Side-chain replacements in a nanobody against a Bdellovibrionales sigma factor domain protein

The target is an RNA polymerase sigma factor 70 region 4 type 2 domain-containing protein from Bdellovibrionales, possibly just one domain of it.

Target sequence: MDDSIIRSCLLFFLVTLDDENRVYSCCESALSSARKAQHKKELPRLQPLVVEEATKVFYDSPRKTFGARRPLGLTSLPSEELRSDLKKLSQKVSKEQFVSFVWNEISRMPLSDIAEGLKVSEGTVEYRTQEVLKAWAQE

Starting nanobody, numbered sequentially along the chain: QVQLVESGGALVQPGGSLRLSCAASGFTVSSNYMRWYRQAPGKEREWVAGMFPGGSYISYEDSVKGRFTISRDDARNTVYLQMNSLKPEDTAVYYCNVVTKGNYWGQGTQVTVSS

All structures and effects on binding are computer predictions, not measurements.

1. What does Pro53→Val do in the nanobody's CDR2? Result: The replacement is predicted to be deleterious. Both residues rest against the target's Trp136, but the binder's Thr100 loses contact with target Ala137. Proline's rigid ring may help shape the loop. The starting design remains the incumbent, the best design so far.

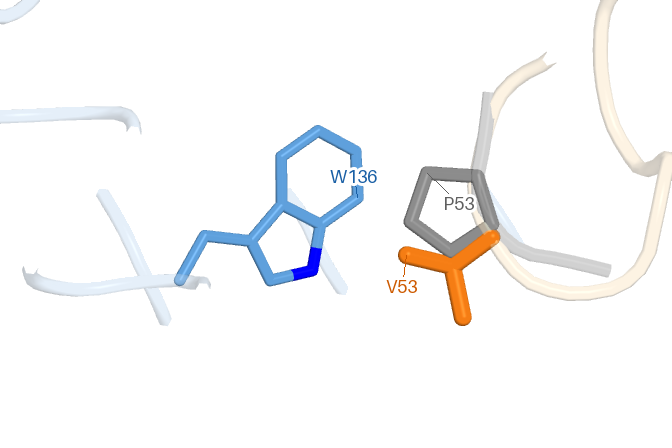
Pro53→Val beside Trp136, with the old side chain gray, the new one orange and target residues blue. The close-ups each come from a single predicted structure, whose polar contacts are dashed; the text counts only contacts that most of the models share.

2. How does Asn32→Tyr + Tyr57→Phe, in CDR1 and CDR2, fare? Result: The pair is predicted to be beneficial and is carried forward. Tyr32 packs against target Ala137, which asparagine only grazed. Phe57 gives up tyrosine's hydrogen bond to the target's Ile106 backbone, keeps its packing on Ser76, Leu77, Pro78, Leu82 and Ile106, and adds Leu11. The binder's Ser56 gains a backbone hydrogen bond with target Ser79 and contact with Leu82, while Thr100 eases off Ala137. Better nonpolar packing may explain the gain, but neither replacement can be credited alone.

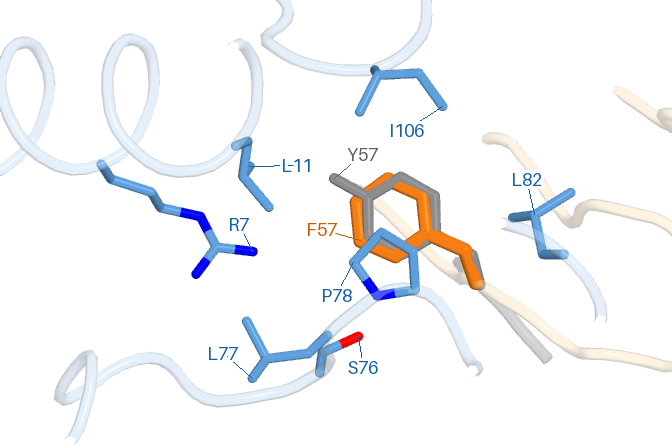
Tyr57→Phe among target Leu11, Ser76, Leu77, Pro78, Leu82 and Ile106.

3. What follows from Phe52→Met in CDR2? Result: The prediction is neutral, and the incumbent stays. Methionine touches the same target residues as phenylalanine: Leu82, Glu105, Ile106 and Trp136. The binder's Tyr33 gains contact with Trp136, while Phe57 loses Leu11. A large, flexible hydrophobic chain apparently substitutes for the ring.

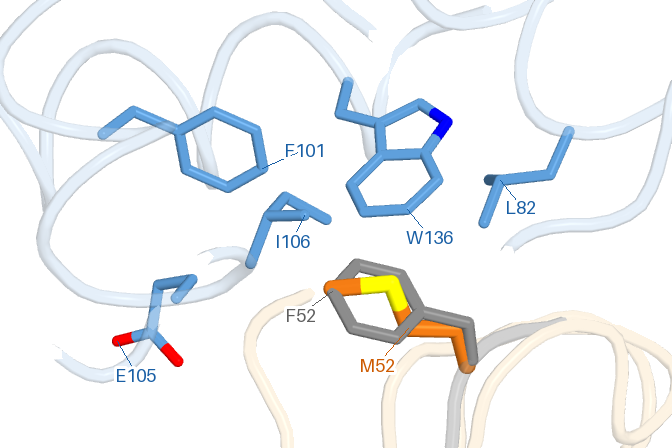
Phe52→Met with target Leu82, Glu105, Ile106 and Trp136.

4. And Phe52→His at the same position? Result: This is predicted to be strongly deleterious. The variant cannot be placed reliably on the target, so its contacts are unknown. Histidine's smaller, polar ring probably suits the largely hydrophobic patch around target Leu82, Ile106 and Trp136 poorly.

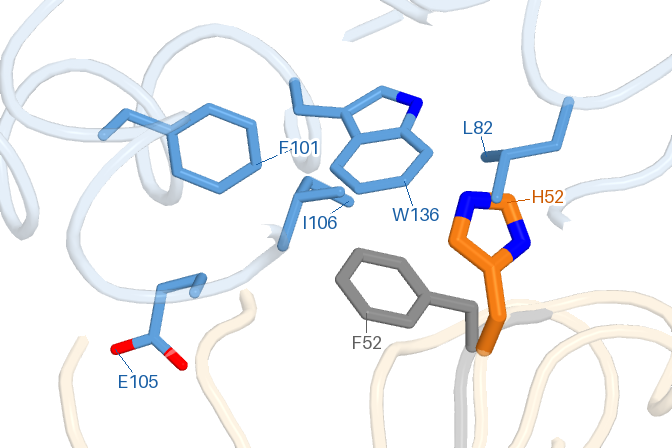
Phe52→His, overlaid on the incumbent's pose, near target Leu82, Ile106 and Trp136.

5. What is the effect of Ser56→Leu in CDR2? Result: A strongly deleterious effect is predicted. Leucine keeps serine's contact with target Leu82 and adds Glu81, but the backbone hydrogen bond with Ser79 disappears, as does Phe57's contact with target Leu11. A bulky nonpolar group beside acidic Glu81 may displace the binder's loop.

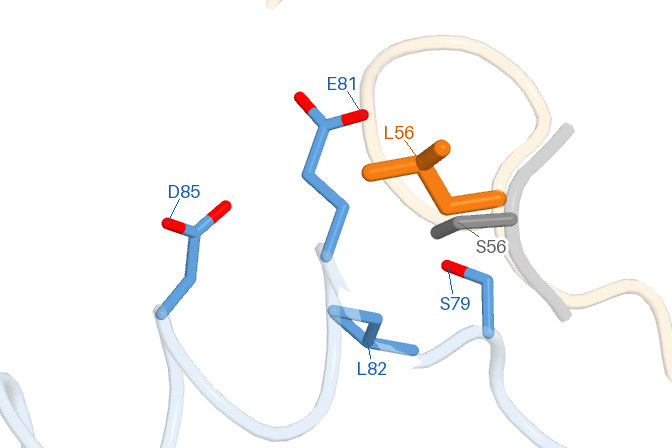
Ser56→Leu with target Ser79, Glu81, Leu82 and Asp85.

6. How does Thr100→Ile in CDR3 compare with the incumbent? Result: It is predicted to be deleterious. Threonine only brushes target Lys134 and Ala137; isoleucine does likewise and also grazes Gln138. Phe57 again loses target Leu11. The added hydrophobic bulk seems to find nothing to bury itself against.

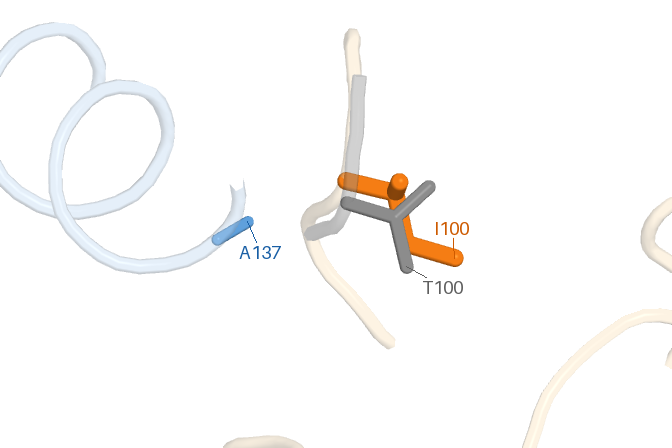
Thr100→Ile beside target Ala137.

7. What happens with Tyr33→Leu in CDR1? Result: The replacement is predicted to be beneficial, giving a new incumbent. Tyrosine hydrogen-bonded to target Glu105 and packed against both it and Leu133, whereas leucine scarcely reaches either. The binder's Arg35 also comes near the target's similarly charged Arg108. These contacts do not explain the gain, but they suggest that the hydrogen bond is dispensable.

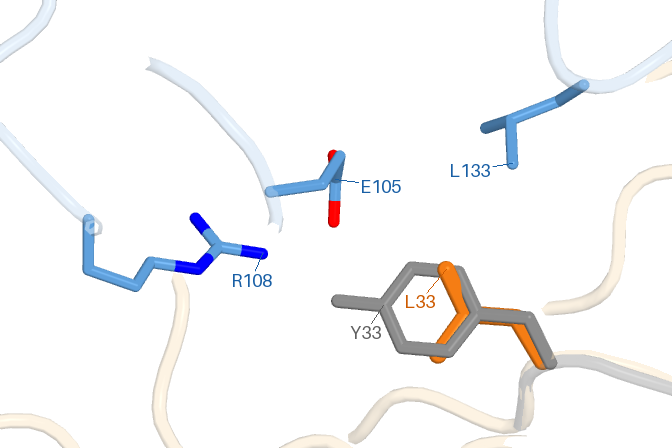
Tyr33→Leu with target Glu105, Arg108 and Leu133.

8. What comes of Pro53→Arg + Phe57→Tyr, both in CDR2? Result: Together they are predicted to be deleterious. Arg53 packs on target Trp136, as proline did, and hydrogen-bonds to its backbone. Tyr57 keeps phenylalanine's packing and restores the bond to the target's Ile106 backbone. The new bonds may not repay the cost of taking polar groups out of water, or of losing proline's rigidity. The two effects cannot be separated.

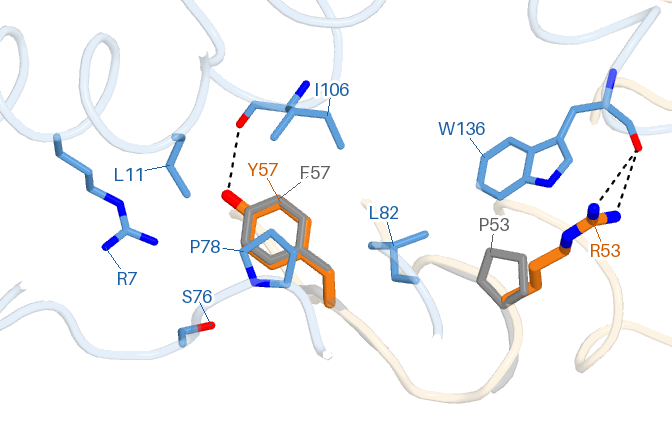
Pro53→Arg + Phe57→Tyr with target Ser76, Pro78, Leu82, Ile106 and Trp136.

9. How does Phe57→Leu + Asn103→Leu, in CDR2 and CDR3, perform? Result: The prediction is strongly deleterious. Leu57 still meets target Ser76, Leu77, Pro78, Leu82 and Ile106, and Leu103, like asparagine, only skims Gln130. With the same partners retained, the contacts leave the size of the loss unexplained.

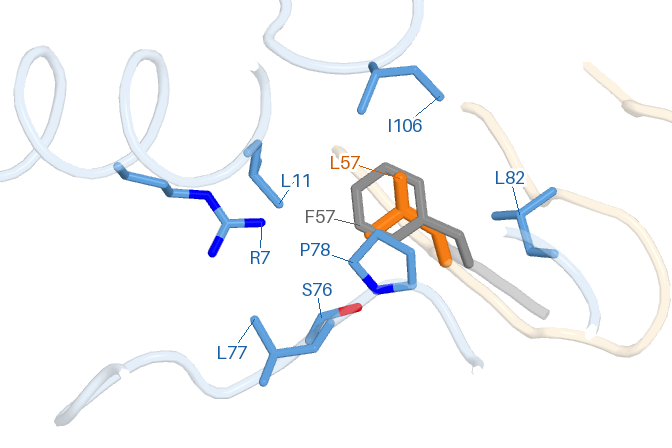
Phe57→Leu among target Ser76, Leu77, Pro78, Leu82 and Ile106.

10. What does Phe52→Ser + Pro53→Arg do in CDR2? Result: This pair is predicted to be strongly deleterious. No dependable binding arrangement emerges. Serine is probably too small and polar to cover target Leu82, Ile106 and Trp136 as phenylalanine does, though replacing the proline beside Trp136 may also contribute.

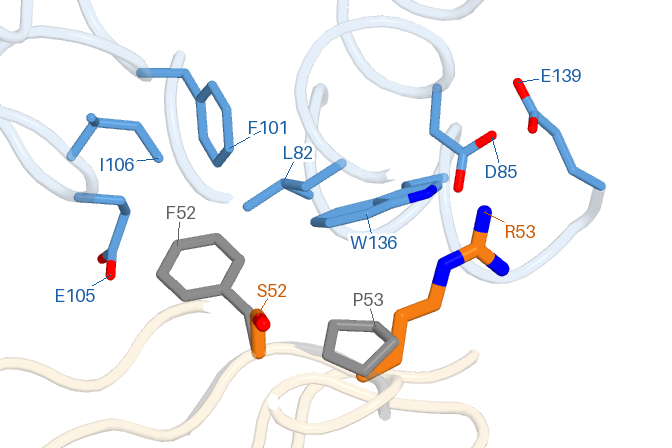
Phe52→Ser + Pro53→Arg, overlaid on the incumbent's pose, near target Leu82, Glu105, Ile106 and Trp136.

11. What is the outcome of Phe57→Gly in CDR2? Result: Removing the side chain is predicted to be strongly deleterious. Glycine makes no consistent contact with the target. The binder also loses the backbone hydrogen bonds from Ser56 to target Ser79 and from Ile58 to target Ser76, plus Phe52's packing on Glu105. The ring therefore appears to anchor this whole stretch of CDR2.

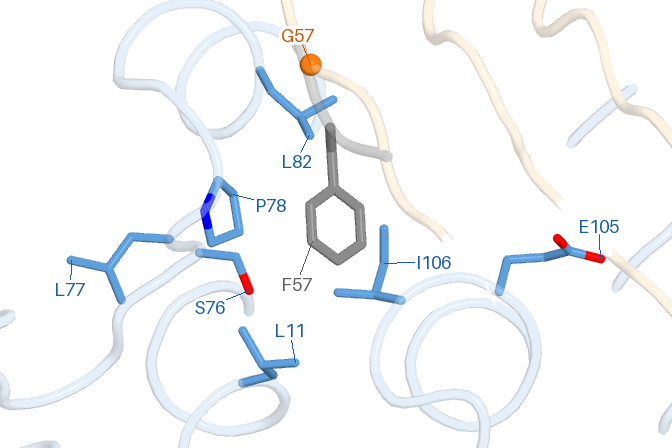
Phe57→Gly among target Ser76, Leu77, Pro78, Leu82 and Ile106.

12. What about Phe57→Met? Result: A deleterious effect is predicted, though milder than with glycine. Methionine keeps target Pro78, Leu82 and Ile106 but misses Ser76 and Leu77. Ser56 loses its backbone bond with target Ser79, and Arg35 moves away from target Arg108. A slender chain seems unable to span the site as a broad ring does.

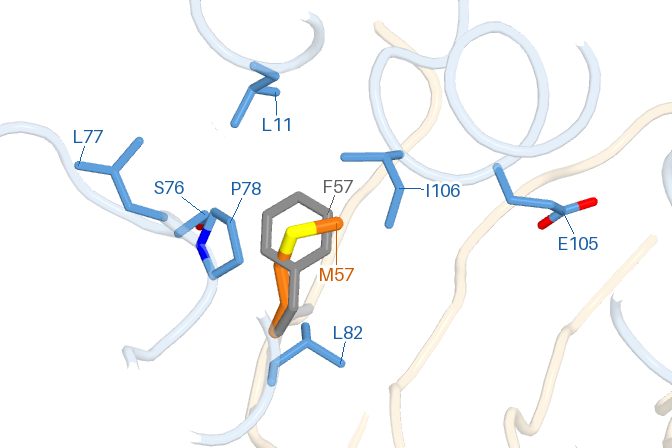
Phe57→Met among target Ser76, Leu77, Pro78, Leu82 and Ile106.

13. How does Leu33→Ile + Asn103→Asp, in CDR1 and CDR3, turn out? Result: The combination is predicted to be strongly deleterious. Ile33 packs on target Trp136 in place of leucine's faint contacts with Glu105 and Leu133. Asp103 remains at the fringe of target Gln130. Branching next to the backbone or the new negative charge could be responsible; the contacts do not settle it.

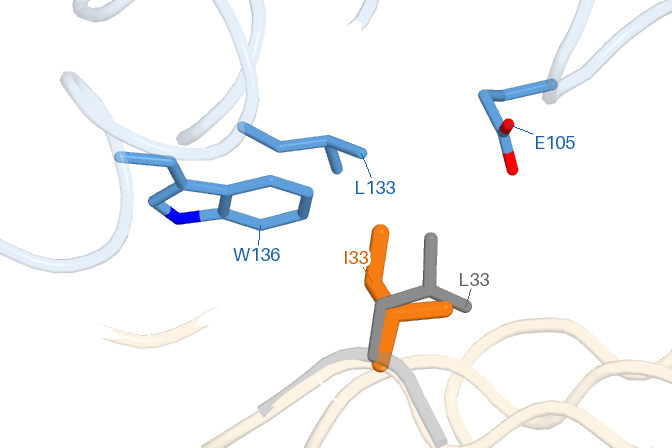
Leu33→Ile with target Glu105, Leu133 and Trp136.

14. What does Thr100→Tyr bring to CDR3? Result: It is predicted to be deleterious. Threonine lightly touches target Lys134 and Ala137, while tyrosine grazes only Ala137. As with isoleucine, a larger side chain gains no real packing at this apparent edge of the interface.

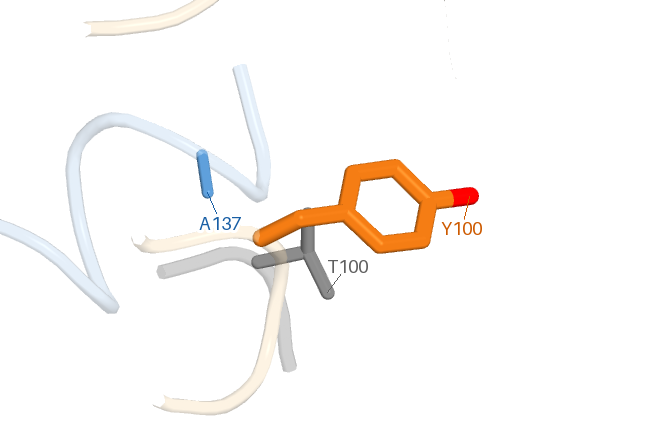
Thr100→Tyr beside target Ala137.

15. What does Phe57→Leu do on its own? Result: Alone, it is predicted to be deleterious. Leucine holds target Pro78, Leu82 and Ile106 but, like methionine, lets go of Ser76 and Leu77. Arg35's separation from target Arg108 does not compensate. The loss is smaller than in trial 9, suggesting that Asn103→Leu added to the cost there.

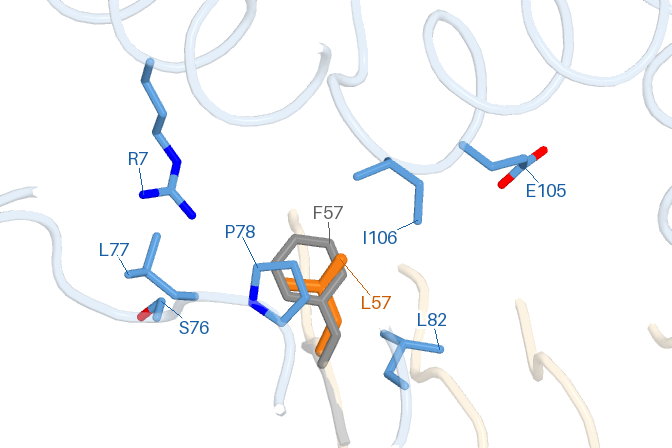
Phe57→Leu with target Ser76, Leu77, Pro78, Leu82 and Ile106.

16. How does Ser56→Asn in CDR2 fare? Result: The replacement is predicted to be neutral and is not adopted. Asparagine preserves the backbone bond with target Ser79 and the contact with Leu82, and adds packing and another hydrogen bond to Ser79. Arg35 moves away from target Arg108. Compared with leucine, this suggests that keeping the backbone bond matters more than adding contacts.

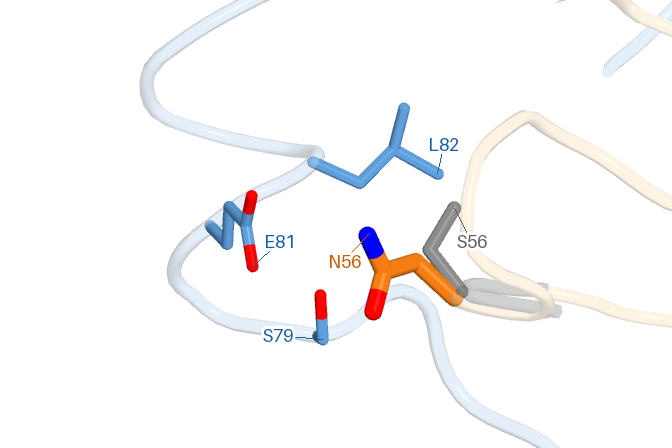
Ser56→Asn with target Ser79, Glu81 and Leu82.

The best design overall comes from trial 7. It carries Asn32→Tyr + Tyr33→Leu + Tyr57→Phe and is predicted to bind far better than the starting nanobody, with a confidently modelled interface.

Final sequence: QVQLVESGGALVQPGGSLRLSCAASGFTVSSYLMRWYRQAPGKEREWVAGMFPGGSFISYEDSVKGRFTISRDDARNTVYLQMNSLKPEDTAVYYCNVVTKGNYWGQGTQVTVSS

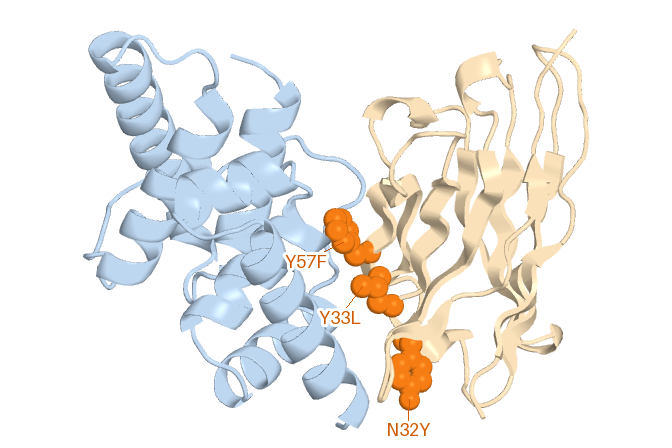
The final complex, with the target pale blue, the binder pale orange and the side chains that differ from the start as orange spheres.

For this target, the predictions favor an interface carried by CDR2. Binder position 57 does best with an aromatic ring spanning target Ser76 to Pro78, Leu82 and Ile106. Position 52 needs a large hydrophobic side chain, phenylalanine or methionine, against Leu82, Ile106 and Trp136. Proline is favored at 53, and serine or asparagine at 56, where the backbone pairs with target Ser79.

Around this core, the predictions favor leucine over tyrosine at 33 and retain Tyr32 against target Ala137, although Tyr32 is never tested alone. The binder's Arg35 forms a salt bridge with target Glu105, Trp47 packs on Arg108, and Val99 on Leu133 and Lys134; these positions are not varied, so their importance is uncertain.

The predictions argue against small or polar residues at 52, loss of the ring at 57, leucine at 56 and extra bulk at 100. Asn103 is best kept, though that evidence comes only from paired replacements. Added hydrogen bonds bring no reliable predicted gain here; well-fitted nonpolar packing and preserved backbone pairing appear to matter more.